Mutations in a nanobody directed at a RimP protein

The target is the ribosome maturation factor RimP N-terminal domain-containing protein from Bacillota.

Target sequence: MKEKIIEAVGNRLDKLEVWIDDVRLTREGTEETLEIVLDSKDMIDLQKVVMATRIINPILDKIDLIDHAYTLDVYAKEKGVEKDA

Starting nanobody, numbered sequentially along the chain: QVQLVESGGGLVQPGGRLRLSCAASGFTLKHVIMQWYRQSPGTERELVAAILLANGQTDYGDSVKGRFTISRDNAKTTVYLEMNSLKPEDTATYYCSAFVNARDYWGRGTQVTVSS

Co-folded model of the target and the binder:
């Protein structure tokens, strides 16, 4: 699932300087949530999270990986103050 | 049902200050991004400020950095916009917005007018 989503998104997030770090399918009560975790070199601006979600949402619609109702939840990976050297 | 109610708009002189409030209800997810937008007649809506309810991370439009502060009160599910050093160009209708589960929700707006 993660690999198909990353392939379908391709380089469409490159201008935002973010990428998909993880994809999770979780169940909360009777609803399934597709979680897409975004990562970046530095902390992701909230605008970039919104813009990335708007790019990803229609792509997920077209590739139709999940055959039942689900909720989409796209969010940024929490980062500490430490940076790679 | 998501509901957003703005308040606190009004008329103020240049250099003045106002505090806008947005009372929110109807969502339970942690990754809710609350936003303030503004729009003047003949222009497109402009992002003013954003806050992630879960951790308080903020983002600001360039034209308001250093003058406006967005904050949250999670106990009341309310977001505030403190506006300082107001200028005539800040005159607009200010809208509260919630971005959650890839969807946008909007309040009705509150008018802010900055005039001498």
């Amino acid at each position: 699932m993660k690999e198909k989503i990353i392939e379908a998104v391709g380089n469409r997030l490159d201008k935002l300087e973010v990428w998909i770090d993880d994809v999770r399918l979780t169940r909360e009560g009777t609803e399934e949530t597709l979680e897409i975790v975004l990562d970046s070199k530095d902390m992701i601006d909230l605008q970039k999270v919104v813009m990335a979600t708007r790019i990803i949402n229609p792509i997920l619609d077209k590739i139709d990986l999940i055959d039942h109702a689900y909720t989409l939840d796209v969010y940024a990976k929490e980062k500490g103050v430490e940076k790679d050297a | 049902q998501v509901q957003l109610v703005e308040s606190g708009g009004g008329l103020v002189q240049p250099g003045g200050r106002l505090r806008l409030s947005c009372a929110a209800s109807g969502f339970t997810l942690k990754h809710v991004i609350m936003q303030w937008y503004r729009q003047s007649p003949g222009t497109e809506r402009e992002l003013v400020a954003a806050i992630l309810l879960a951790n308080g991370q903020t983002d600001y439009g360039d034209s308001v950095k250093g003058r406006f502060t967005i904050s949250r009160d999670n106990a009341k599910t309310t977001v505030y916009l403190e506006m300082n050093s107001l200028k005539p160009e800040d005159t607009a209708t200010y809208y509260c917005s919630a971005f959650v589960n890839a969807r946008d929700y909007w309040g009705r707006g509150t008018q802010v007018t900055v005039s001498s």

All structures and changes in binding described here are predicted by computation, and none has been measured.

The first mutant carries D104N, in the nanobody's CDR3, and its predicted affinity is essentially unchanged. The original aspartate forms a salt bridge with R54 on a target helix, and the neutral asparagine forms a hydrogen bond with the same arginine. A polar partner of this length appears to be enough, even without a charge. The starting design is kept.

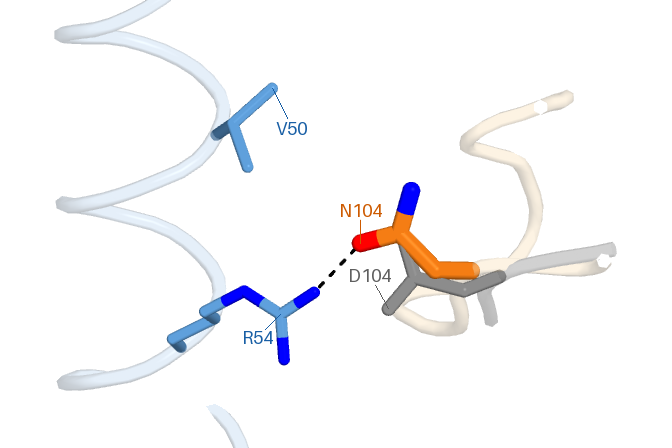
D104N near target V50 and R54, with the old side chain in gray, the new one in orange and target residues in blue. Dashes in these pictures mark polar contacts in a single prediction; the text counts only contacts that most of the models share.

With N101I, also in CDR3, predicted affinity decreases sharply. Both asparagine and isoleucine rest against T71 on a target strand, so the contacts do not explain the loss. One possibility is that isoleucine, which branches right next to the backbone, suits the shape of this loop poorly.

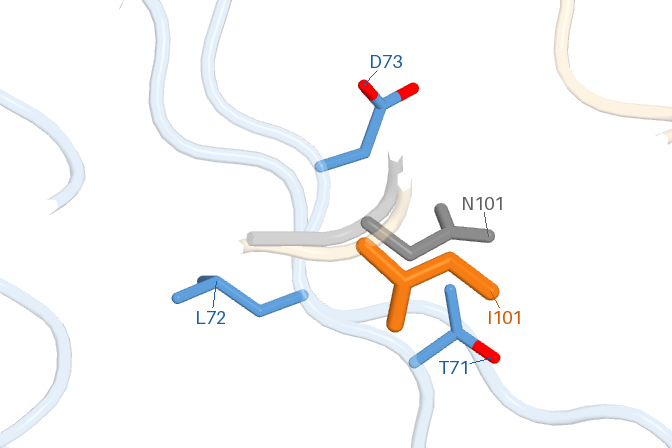
N101I beside target residues T71, L72 and D73.

A102S, at the next CDR3 position, decreases predicted affinity. Alanine lies against target N57 and L72. Serine keeps the L72 contact, while the packing against N57 gives way to a hydrogen bond from the nanobody backbone. The site may prefer a small nonpolar group, since a hydroxyl is costly to withdraw from water.

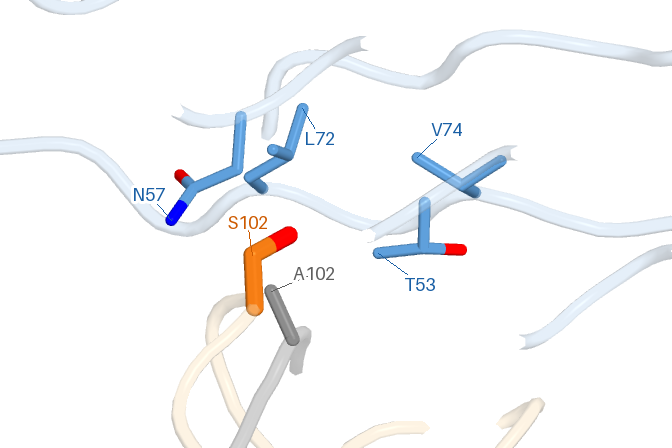
A102S among target residues T53, N57, L72 and V74.

The CDR3 mutation F99Y lowers predicted affinity. Phenylalanine covers V50 and T53 on the target helix. Tyrosine does the same and also reaches target R54, while nanobody D59 comes against target D45. The added contacts bring no net benefit, perhaps because the hydroxyl is poorly accommodated or because the two aspartates repel each other.

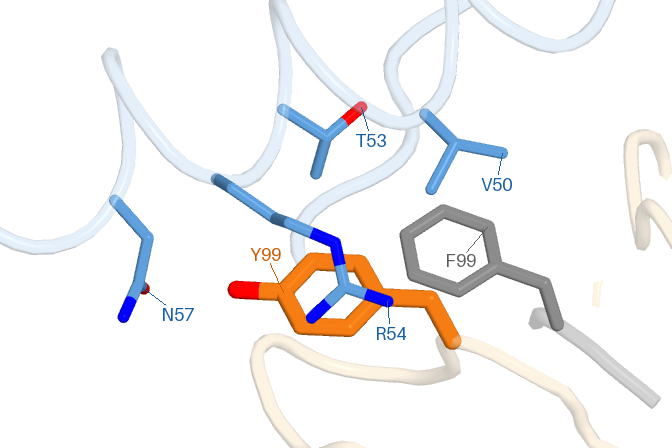
F99Y with target residues V50, T53, R54 and N57.

N101L leaves predicted affinity about where it was. Leucine retains the asparagine's contact with target T71 and extends to target D73. Because leucine is tolerated where its isomer isoleucine is not, shape probably matters more than polarity at this position. The mutation is not carried forward.

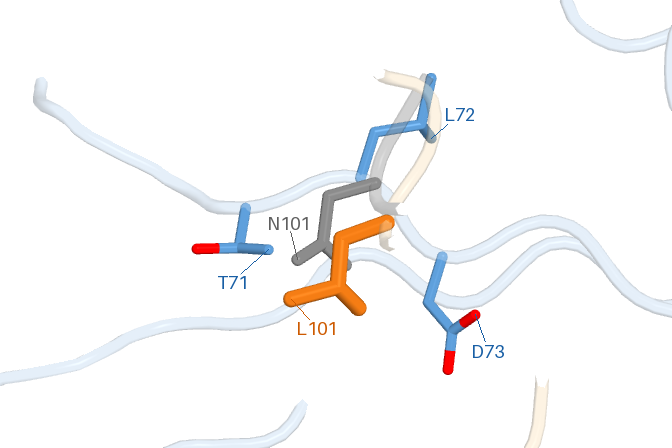
N101L alongside target residues T71, L72 and D73.

In CDR1, I33V decreases predicted affinity. Isoleucine meets the hydrophobic side chains of L46 and V49 on the target helix, whereas valine touches L46 and V50. Shorter by a carbon, valine may fill the space toward V49 less well.

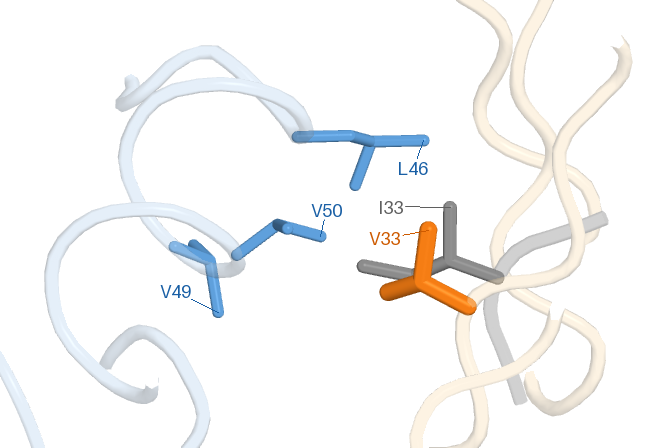
I33V facing target residues L46, V49 and V50.

Predicted affinity falls when the same position is changed by I33L. Leucine holds on to target L46 but loses V49, and nanobody A50 also loses its contact with L46. Together with the valine result, this suggests that the patch calls for the particular length and branching of isoleucine, and that hydrophobicity alone is insufficient.

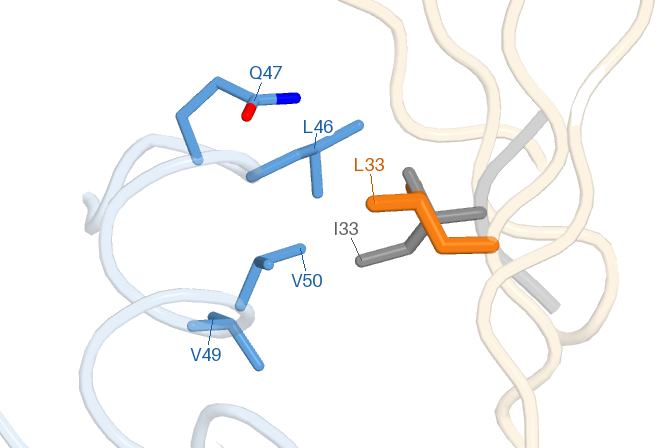
I33L with target residues L46, Q47, V49 and V50.

The CDR1 mutant L29F shows no appreciable change in predicted affinity. Leucine has no lasting contact with the target, while phenylalanine reaches target T71. Elsewhere, nanobody A50 loses touch with target L46. The gain and the loss may offset each other, and the starting sequence remains the best design so far.

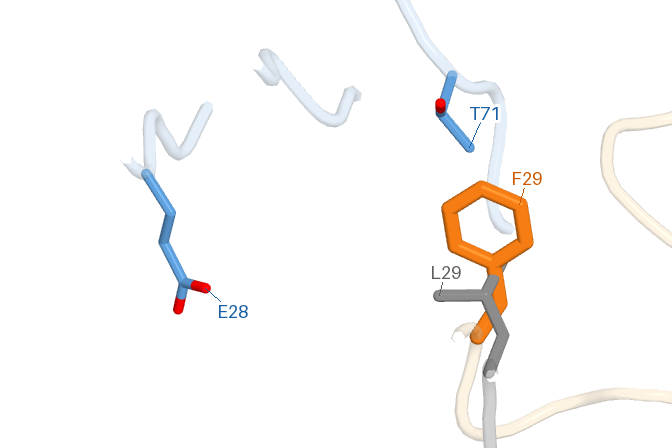
L29F near target residues E28 and T71.

H31V, also in CDR1, brings a large decrease in predicted affinity. Histidine forms a hydrogen bond with D73 and lies against D73 and Y75 on the target strand. The valine mutant cannot be placed reliably on the target, so its contacts are unknown. A short aliphatic side chain could supply neither the hydrogen bond nor the flat ring, which plausibly contributes to the loss.

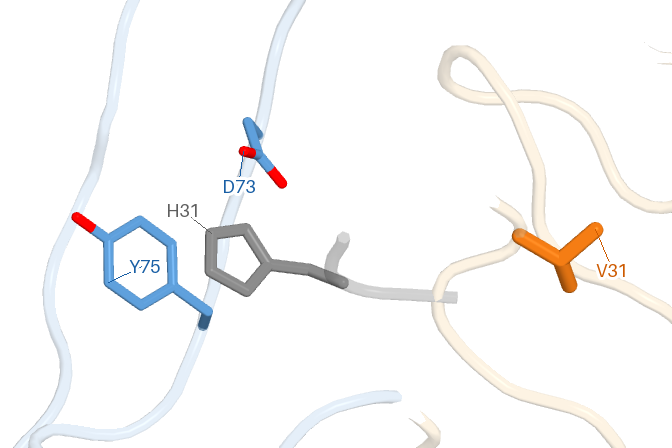
H31V, overlaid on the earlier design's pose, with target residues D73 and Y75.

With H31Y, predicted affinity decreases. Tyrosine preserves the packing against target D73 and Y75 but lacks the histidine's hydrogen bond to D73. The loss is smaller than with valine, which suggests that an aromatic ring does part of the job and a well-placed polar group does more.

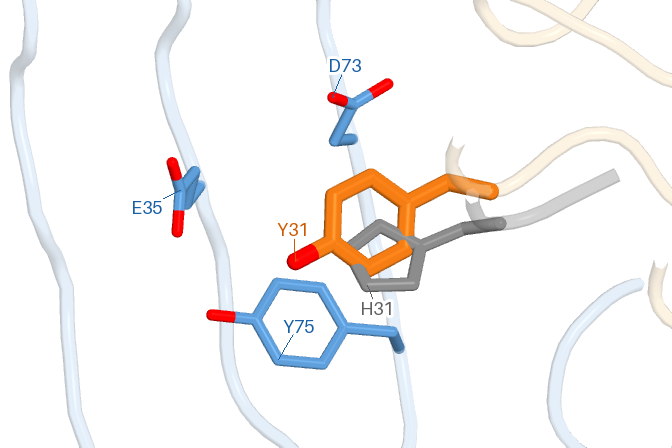
H31Y beside target residues E35, D73 and Y75.

Q35M, at the end of CDR1, makes little difference to predicted affinity. Glutamine only grazes target V50, and methionine settles against it. Although this pairs nonpolar side chains, the extra contact seems to add little, and glutamine stays.

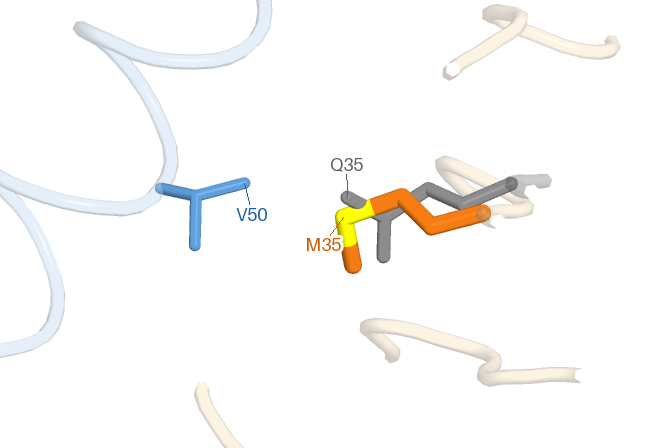
Q35M next to target residue V50.

In CDR2, L52I decreases predicted affinity steeply. The original leucine sits against target L46, but no dependable arrangement of the complex emerges with isoleucine. As the two side chains have the same size and similar hydrophobicity, branching beside the backbone is a possible cause, though there are no reliable contacts to confirm it.

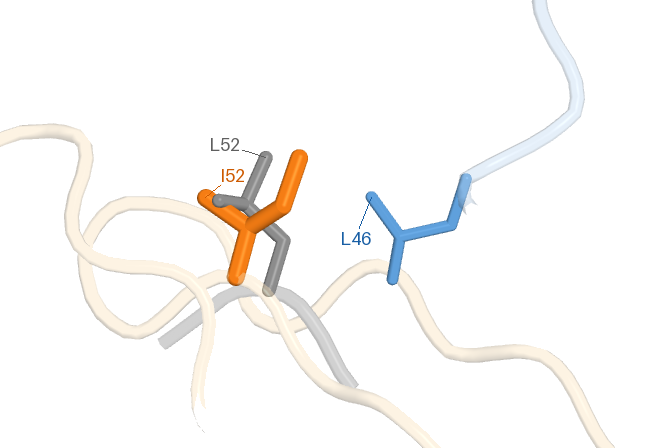
L52I with target residue L46.

The L52W mutant has lower predicted affinity than the best design so far. Tryptophan keeps the leucine's contact with target L46 and spreads onto target V49, Y75 and A76. Fitting so large a ring between the helix and the strand may cost more than the wider contact returns.

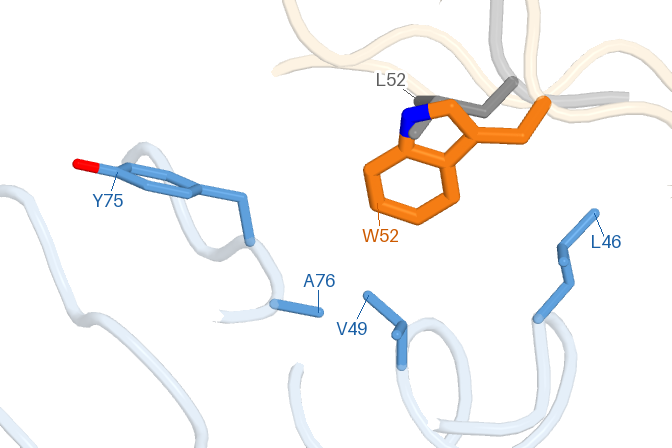
L52W among target residues L46, V49, Y75 and A76.

Predicted affinity holds steady with L52S. Serine still touches target L46, while nanobody L29 gains a contact with target T71 and nanobody Q35 a hydrogen bond with target Q47. These may compensate for the smaller hydrophobic surface. Position 52 thus seems to accept a small residue more readily than a bulky or beta-branched one. Leucine is retained.

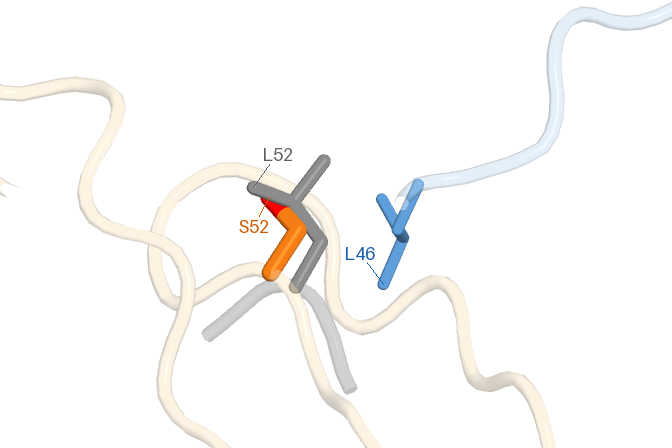
L52S beside target residue L46.

L29A, in CDR1, increases predicted affinity. Neither leucine nor alanine makes a persistent contact with the target here, so direct interactions do not account for the gain. Since phenylalanine performs about as well as leucine, it may be that a much smaller side chain lets the loop settle in a way that neither large one allows. This mutant becomes the best design so far.

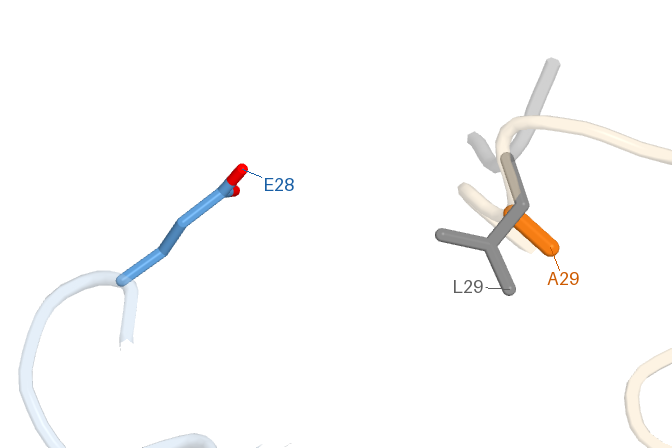
L29A near target residue E28.

When H31R is added to the L29A design, predicted affinity decreases greatly. Arginine replaces the histidine's hydrogen bond to target D73 with a salt bridge and still lies against target Y75, but other contacts shift. Nanobody I33 moves from target V49 to V50, nanobody Y37 gains a hydrogen bond to target R54, and nanobody A102 gains contact with target L72. Meanwhile, nanobody Q57 leaves target M43, and nanobody N101 loses a hydrogen bond that it makes to the target's L72 backbone in the L29A design. Complementary charge apparently cannot replace the compact fit of histidine.

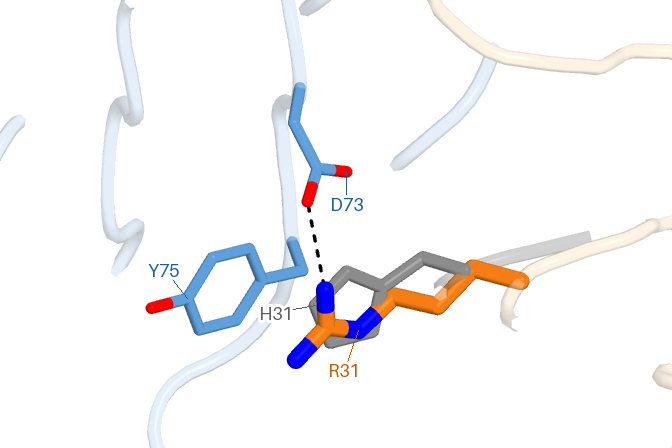
H31R facing target residues D73 and Y75.

D104E, made on the L29A design, decreases predicted affinity. Glutamate keeps the salt bridge with target R54, but the neighboring CDR3 contacts change. Nanobody N101 loses its hydrogen bond to the target's L72 backbone, and nanobody A102 exchanges its packing on target N57 for backbone hydrogen bonds to N57 and to the L72 backbone. Nanobody I33 also picks up target V50. Given that asparagine is tolerated in the starting design, the likely difficulty is glutamate's extra length, which may displace the loop.

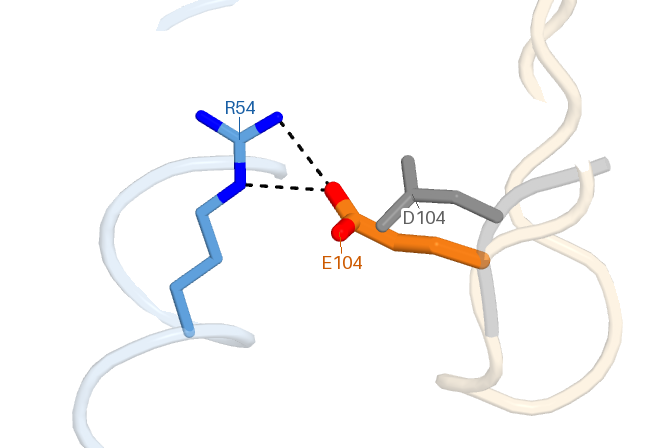
D104E opposite target residue R54.

Adding the CDR1 mutation M34I to the L29A design increases predicted affinity. Neither methionine nor isoleucine is in sustained contact with the target. However, the backbone of nanobody H31 gains a hydrogen bond to target D73, while nanobody Q57 loses contact with target M43. Position 34 usually points into the core of a nanobody, so isoleucine may act by adjusting how CDR1 is presented to the target strand. The mutation is kept.

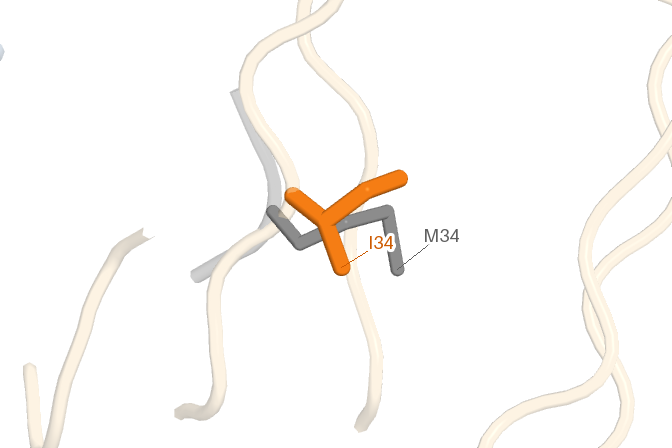
M34I, with no target residue close enough to be drawn.

The best design overall is L29A+M34I, whose predicted affinity is far higher than that of the starting nanobody. Its interface is modelled with confidence, and in this complex nanobody A29 touches target D73 and nanobody Q35 forms a hydrogen bond with target Q47.

Final sequence: QVQLVESGGGLVQPGGRLRLSCAASGFTAKHVIIQWYRQSPGTERELVAAILLANGQTDYGDSVKGRFTISRDNAKTTVYLEMNSLKPEDTATYYCSAFVNARDYWGRGTQVTVSS

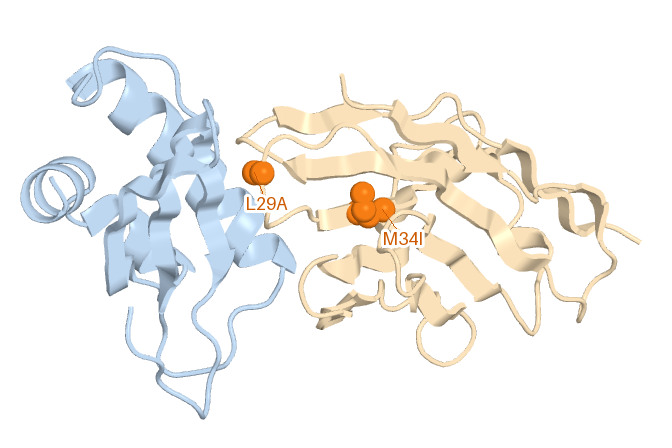
The whole final complex, with the target in pale blue, the nanobody in pale orange and the side chains of L29A+M34I as orange spheres.

The predictions favor a binder that covers the target's helix with closely fitted nonpolar side chains and meets its strand with precisely placed hydrogen bonds. On the helix, target L46 is surrounded by nanobody I33, L52, Q57 and D59, with Q57 and D59 also hydrogen bonding to the target backbone. Isoleucine is preferred at nanobody position 33, where it reaches target V49, and either leucine or serine serves at 52. Phenylalanine is favored over tyrosine at 99, against target V50 and T53. Target R54 is best met by a short polar residue at 104, either aspartate or asparagine.

On the strand, target D73 and Y75 favor histidine at nanobody position 31 over every replacement tried. Position 101 accepts asparagine or leucine against target T71, and position 102 does better with alanine than with serine beside target N57. Within CDR1, the predictions favor alanine at 29 and isoleucine at 34, probably because they help position the residues that carry the interface.

The changes to avoid, according to the predictions, are beta-branched residues at nanobody positions 31, 52 and 101, a bulky ring at 52, added hydroxyls at 99 and 102, and longer charged side chains at 31 and 104. On this surface, extra contacts or a new salt bridge do not by themselves raise predicted affinity, and the gains come from keeping the main contact residues while changing their neighbors.